A tyrosine on a helix of the cell division protein ZapA, from Nitrososphaerota, stands among hydrophobic side chains, serines and acidic residues. This surface is the site for a 94-residue minibinder.

The target sequence, which may be one domain of the protein: MIKEKIKVNNRSYDISLNEQTQMYAMKLRRLYQQSYSDMDSFDEVSSEISSTISNLLKHAASPEVREDDMDGVIQQILKMYEKSVKK

The starting binder: MEEVLRRVGRYQYSPALAGFLRKFFEEKPEEAREAGISREDAEYLIRELDKFEGADEVRVEDLLRVFSGISEESRRALERILEKMARKFEEAAQ

Computed backbone of the complex, before any changes:
């Protein structure tokens, strides 16, 4: 379990990465890598990206992430995940 | 431009968008030209977007600064590409 408080656009979010949400973070990272290594599959990948983000943010972030903050929150979550797997 | 970048960023977060665009210009230069992005502007975008590789944070403002360095015609073409991406994500999210 990884827990951090982050700040995005002067708003605070509590991030909690348990086994389930780490799975969503891993999947999201793979989907982003796939999107720019195989551009012909973008239409298919975009649908999975959308649903994976929804599941990730719903389960990992509190309070509910505002639309304007999603980019920043995703960046912080994936940074937290990347740090954990490099250990 | 800013509005469409923020719409895309809800799905394709800005570091991934930077990487996607760089690869697009590197690997599909003729497609970029047909969309209306000049060769010079595509080469500029490749160089500037490469600087975001491995960055701690990529903000929409950083992308806007890069995009302000290309011609208006190229910027309008890029905006059309981004609009299409945003719509695909938004449709998939419903």
């Amino acid at each position: 379990m990884i827990k951090e408080k982050i700040k995005v656009n002067n708003r605070s979010y509590d991030i909690s990465l348990n086994e389930q949400t780490q799975m969503y973070a891993m999947k999201l990272r793979r989907l982003y890598q796939q999107s720019y290594s195989d551009m012909d599959s973008f239409d298919e990948v975009s649908s999975e990206i959308s649903s994976t983000i929804s599941n990730l943010l719903k389960h990992a972030a509190s309070p509910e992430v505002r639309e304007d903050d999603m980019d920043g929150v995703i960046q912080q979550i994936l940074k937290m995940y990347e740090k954990s797997v490099k250990k | 431009m800013e509005e469409v970048l923020r719409r895309v960023g809800r799905y394709q977060y800005s570091p991934a968008l930077a990487g996607f665009l760089r690869k697009f210009f590197e690997e599909k230069p003729e497609e970029a030209r047909e969309a209306g992005i000049s060769r010079e502007d595509a080469e500029y975008l490749i160089r500037e977007l490469d600087k975001f590789e491995g960055a701690d944070e990529v903000r929409v403002e950083d992308l806007l600064r890069v995009f302000s360095g290309i011609s208006e015609e190229s910027r309008r073409a890029l905006e059309r590409i981004l609009e299409k991406m945003a719509r695909k994500f938004e449709e998939a999210a419903q």

Every structure here, and every gain or loss in binding, comes from computation and has not been checked by experiment.

That tyrosine is target Y32, and binder residues Y11, Q12, Y13 and A16 gather around it. Binder F20 and F89 share target F42, while binder R10 pairs with target E67 and D68. Each variant mutates the baseline, meaning the best binder so far.

Problem: What does Q12→H/K28→L/E57→M, all in loops, do to the starting design?

Solution: It makes a poorer predicted binder. Binder H12 still rests on target Y32, and M57 settles against target Q75 and Q76. Binder L28 stays on target M39 but cannot keep lysine's salt bridge to target D40, a plausible cost, though the mutations are not separated.

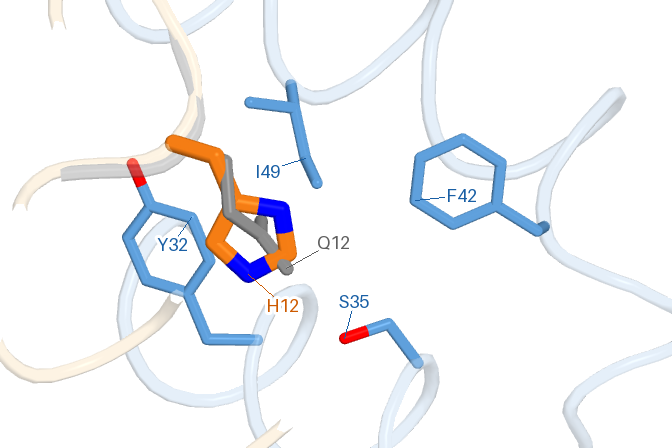
Q12→H near target Y32 and F42, with the old side chain gray, the new one orange and target residues blue. Dashes in these pictures mark polar contacts in a single prediction; the text goes by what most predictions agree on, which may be fewer bonds.

Problem: How does G9→A/F89→N, in helices 1 and 6, fare?

Solution: This is a far poorer predicted binder, with no reliable placement on the target. Binder G9 only grazes target D71, whereas F89 lies against target F42, S46 and I49. Replacing that ring with a small polar amide is the likelier cause.

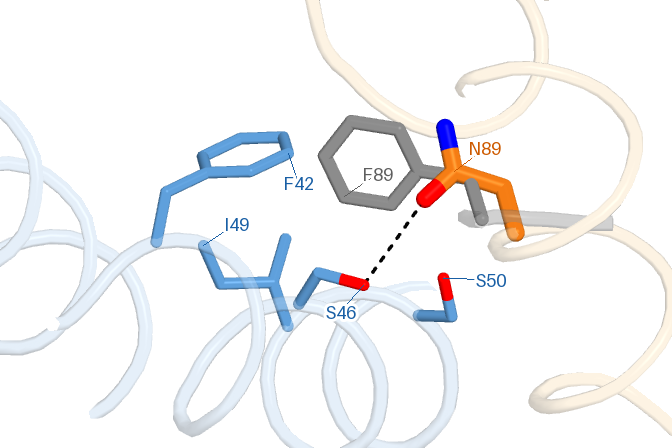
F89→N beside target F42, S46, I49 and S50.

Problem: What happens with A16→Y, in helix 2?

Solution: The variant is a poorer predicted binder. The tyrosine touches target Y32, as alanine does, but binder Y13 loses its backbone hydrogen bond to that residue. Perhaps the added ring crowds a space that binder Y13 already occupies.

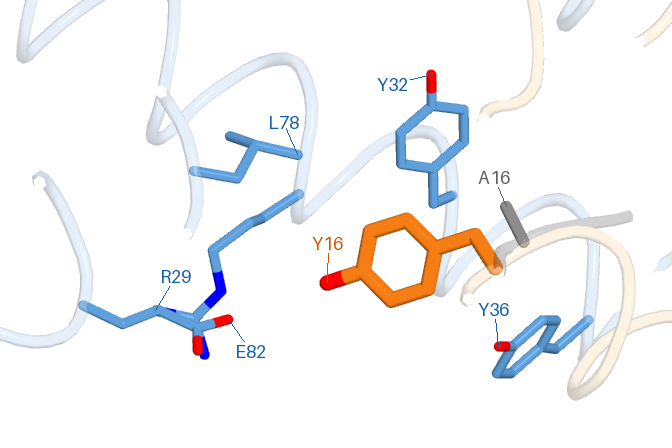
A16→Y among target R29, Y32, L78 and E82.

Problem: And F89→T, on its own?

Solution: A much poorer predicted binder results, and the complex cannot be modelled with confidence. This single mutation shows that position 89 matters. Short, branched threonine presumably cannot cover target F42, S46 and I49 as a phenyl ring does.

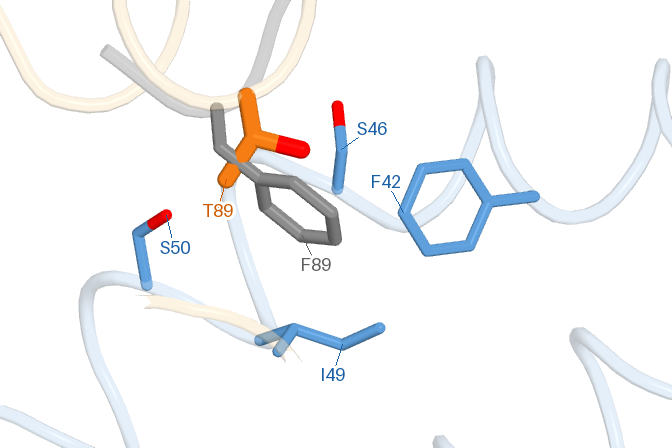
F89→T with target F42, S46, I49 and S50.

Problem: Where does R10→L/E57→I, in helix 1 and a loop, lead?

Solution: To a poorer predicted binder. Binder R10 forms salt bridges with target E67 and D68, while leucine finds no lasting partner. Binder I57 meets target D71 and Q75, but the whole binder shifts, and its Y13 loses the backbone hydrogen bond to target Y32. The arginine's charge may help hold the orientation.

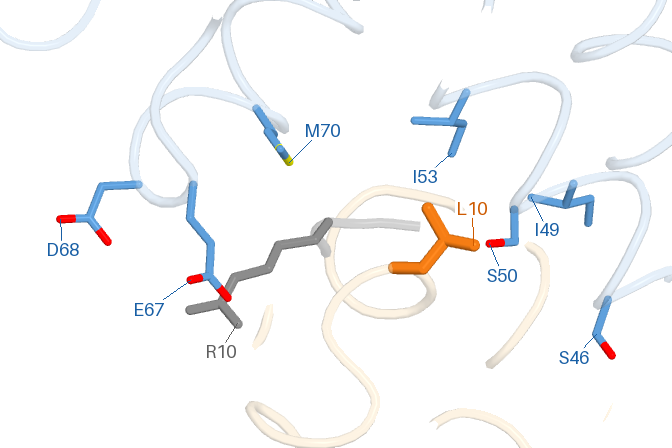
R10→L near target E67, D68 and M70.

Problem: What about R10→L/A16→S/A93→E, spread over three helices?

Solution: It is a far poorer predicted binder, and no trustworthy complex emerges. The arginine's salt bridges are removed, a hydroxyl enters beside target Y32, and a charge arrives near target S50. Any of these could contribute.

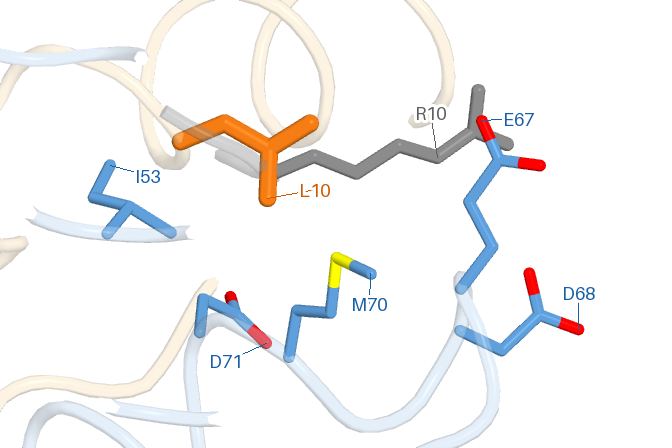
R10→L with target I53, E67, D68, M70 and D71.

Problem: How does Y11→M/E57→N/A93→S compare with the baseline?

Solution: It too is a much poorer predicted binder, without a dependable docking arrangement. In the baseline, binder Y11 in helix 1 leans on target S50 and bonds through its backbone to target Y32, while binder E57 and A93 hardly reach the target. Suspicion therefore falls on losing the ring, though that is not tested alone.

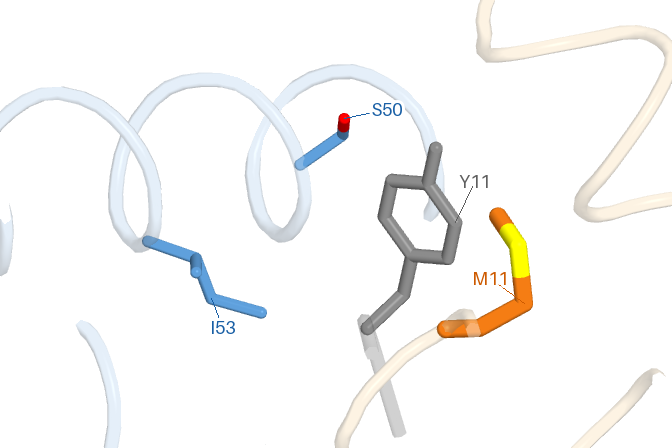
Y11→M beside target S50 and I53.

Problem: What follows from S14→Q/P15→L/E53→L, two mutations in helix 2 and one in a loop?

Solution: The design becomes a poorer predicted binder. Binder Q14 preserves the hydrogen bonding to target D71, but L15 gives up proline's contact with target Q75, and the backbone bond from binder Y13 to target Y32 disappears. Position 53 has no stable contact either way. Serine and proline suit the start of a helix, so replacing them may disturb the preceding loop.

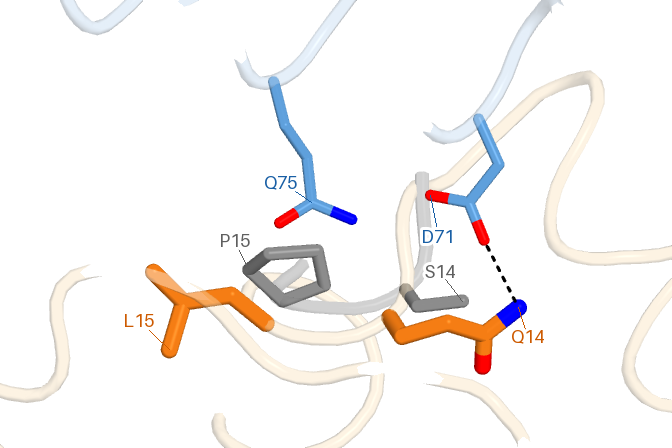
S14→Q/P15→L near target D71 and Q75.

Problem: What is the effect of F20→W, in helix 2?

Solution: The variant is a better predicted binder and becomes the baseline. Like phenylalanine, tryptophan lies against target Y36, M39 and F42. It trades target S35 for S37 and adds a hydrogen bond to the backbone of target Y36. The indole probably suits this partly polar patch because it offers both a broad face and an NH donor.

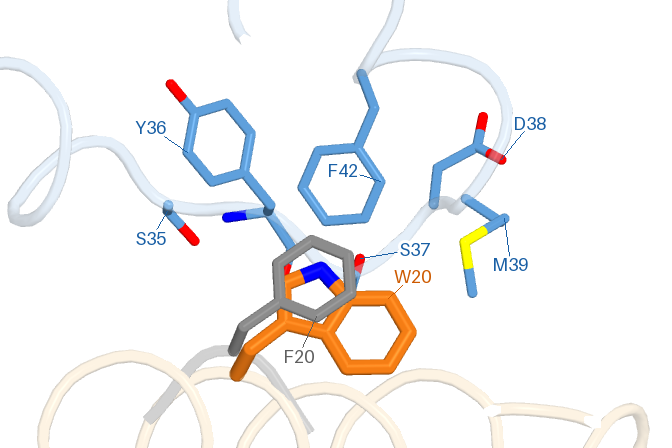
F20→W among target Y36, S37, M39 and F42.

Problem: With W20 carried forward, how does the loop mutation Q12→M do?

Solution: It gives a poorer predicted binder. Methionine rests on target Y32, which glutamine only brushes in this baseline, but binder W20, E27 and K28 all lose contacts with target S37. The local gain seems to cost some fit elsewhere.

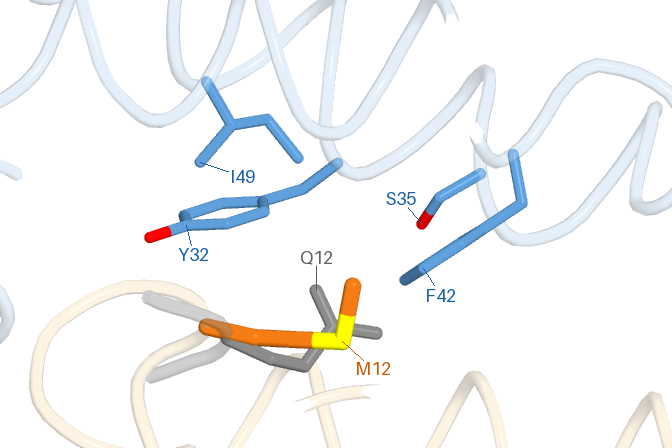
Q12→M near target Y32, S35, F42 and I49.

Problem: What comes of D56→Q/K88→Y, in a loop and helix 6?

Solution: Again we get a poorer predicted binder. Binder Y88 touches target F42 and D43, but lacks lysine's salt bridge to D43 and its contact with target M39. Position 56 stays marginal near target K79, so the lost charge pair is the more likely explanation.

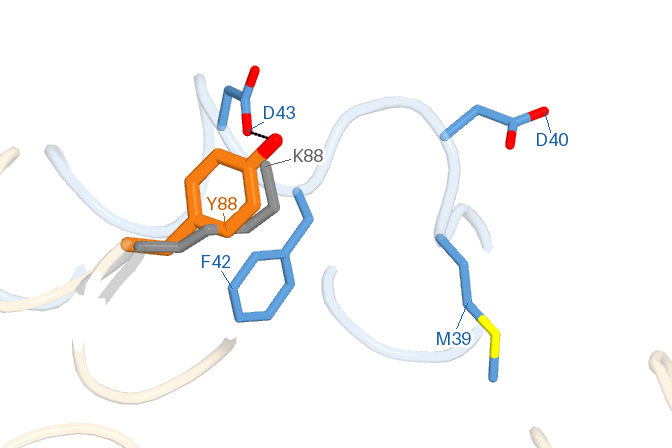
K88→Y beside target M39, F42 and D43.

Problem: Which way does R10→I/F24→D/V58→P move the design?

Solution: It becomes a far poorer predicted binder that cannot be placed reliably. Isoleucine removes a positive charge beside target E67, and aspartate puts a negative one on helix 2 near target S37. Proline, rigid and lacking an amide hydrogen, may upset the loop's backbone bond to target Q75. Their shares of the loss are unknown.

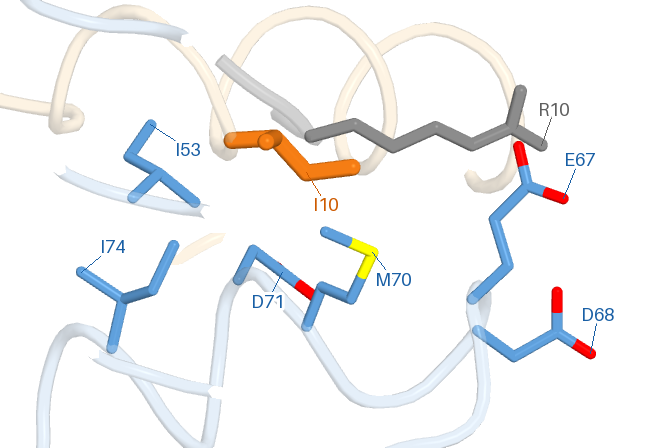
R10→I near target E67, D68, M70 and D71.

Problem: What does G9→T/Y13→A/A16→Y do, running from helix 1 into helix 2?

Solution: It yields a better predicted binder, and all three mutations join the baseline. Binder T9 now presses on target D71. Binder A13 keeps the backbone bond to target Y32 and the contact with target I74, while releasing target Q75 and L78. Binder Y16 spreads across target R29, Y32 and L78 and hydrogen-bonds to target E82. Since A16→Y alone is unfavorable, shrinking residue 13 plausibly makes room for the new ring, although T9 and the earlier W20 may also matter.

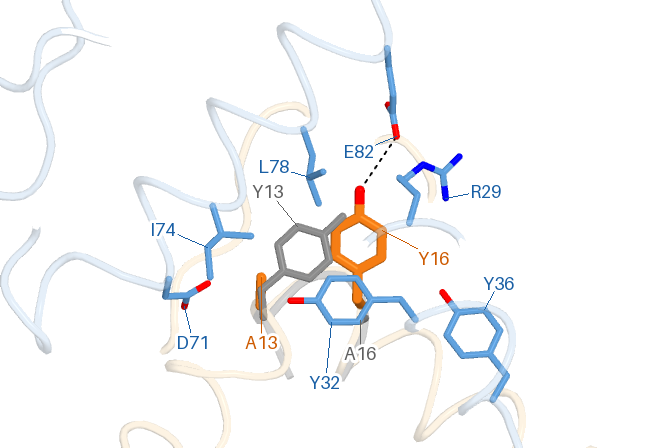
Y13→A/A16→Y among target R29, Y32, I74, L78 and E82.

Problem: How does R75→K, in helix 6, fare?

Solution: The variant is neither a clearly better nor a clearly poorer predicted binder, so the baseline stays. Neither side chain holds on to the target. Contacts appear elsewhere, including a salt bridge from binder K28 to target D40, without evident benefit.

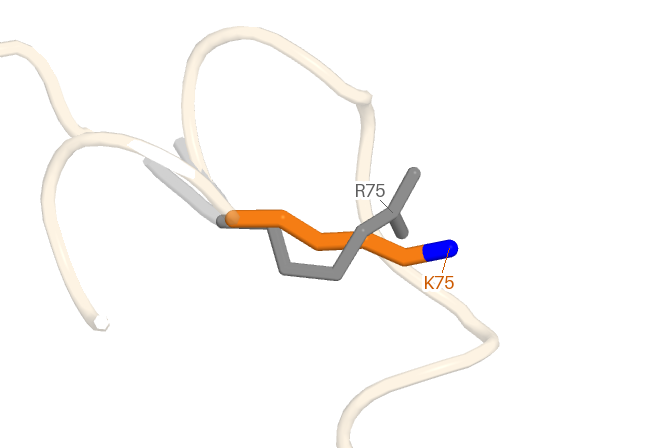
R75→K, with no target residue close enough to be drawn.

Problem: What happens with Y16→F/F89→R?

Solution: This is a much poorer predicted binder. Binder F16 retains target Y32 and L78 but loses target R29 and, lacking a hydroxyl, the bond to target E82. Binder R89 hydrogen-bonds to target S35 and S46 while abandoning target F42 and I49. The new polar bonds apparently cannot repay the combined losses.

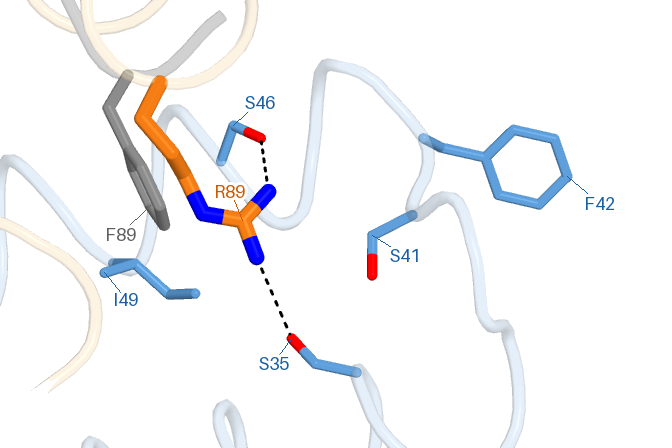
F89→R among target S35, F42, S46 and I49.

Problem: What about the loop mutation D56→E?

Solution: Predicted binding is about the same, and D56 is kept. The aspartate forms a salt bridge with target K79, which the longer glutamate scarcely contacts. Binder F89 gains a backbone hydrogen bond to target S50, so either the changes offset each other or both count for little.

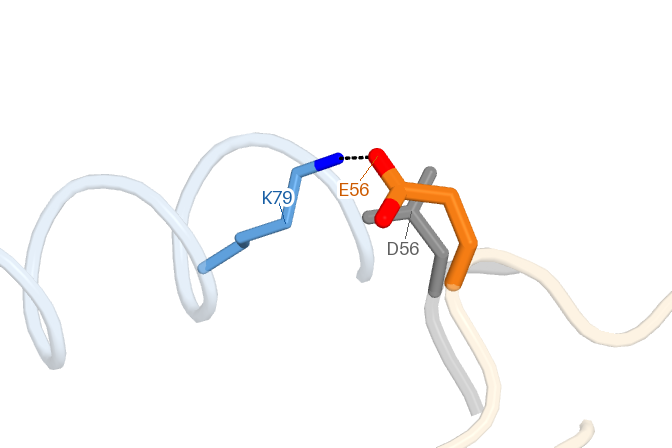
D56→E beside target K79.

Problem: Where does Q12→M/R75→K lead?

Solution: To a better predicted binder, and both mutations are kept. Binder M12 gives up glutamine's hydrogen bond to target S35 and lies against target Y32 and F42, a natural setting for a flexible nonpolar chain. Binder W20 gains target D38, and the backbone of binder F89 bonds to target S50. Binder K75 has no lasting target contact and is neutral alone, which points to methionine. Yet Q12→M is unfavorable on the earlier baseline, so its value probably depends on the changes at 9, 13 and 16, or possibly on K75.

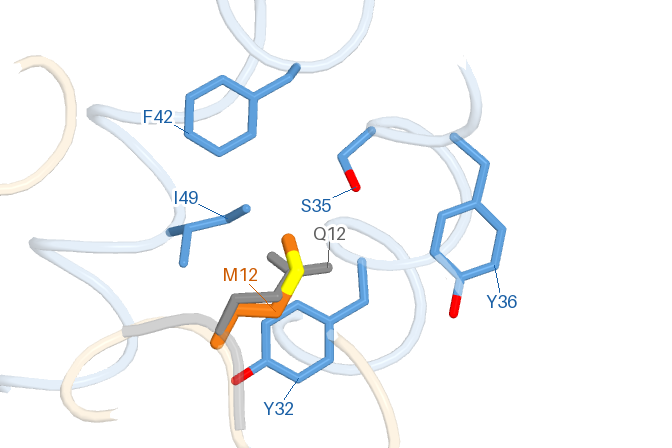
Q12→M among target Y32, S35, Y36, F42 and I49.

The best design overall carries G9→T/Q12→M/Y13→A/A16→Y/F20→W/R75→K. It is a far better predicted binder than the start, with a confidently modelled interface.

Its sequence: MEEVLRRVTRYMASPYLAGWLRKFFEEKPEEAREAGISREDAEYLIRELDKFEGADEVRVEDLLRVFSGISEESKRALERILEKMARKFEEAAQ

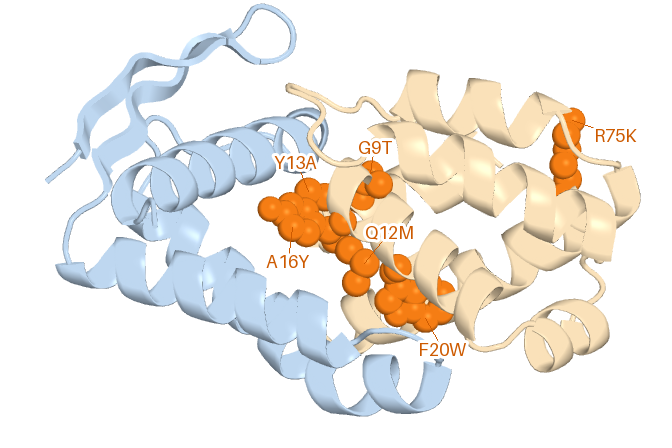
The whole final complex, with the target pale blue, the binder pale orange and the side chains that differ from the start as orange spheres.

So what does this target want? The predictions favor aromatic cover around target F42: tryptophan at binder position 20, which also bonds to the target's backbone, and phenylalanine at 89. Around target Y32 they favor a combination on the binder, with tyrosine at 16 reaching target E82, a small residue at 13 and, in that setting, methionine at 12. Binder Y11 and A13 supply backbone bonds to target Y32, while binder T9, S14, P15 and V58 line target D71 and Q75.

The predictions also favor keeping positive side chains at binder 10 and 88, opposite target E67 and D43, though neither is changed in isolation. They argue against polar or charged residues at 89, against tyrosines at both 13 and 16, and against mutations that cost residue 13 its backbone bond to target Y32.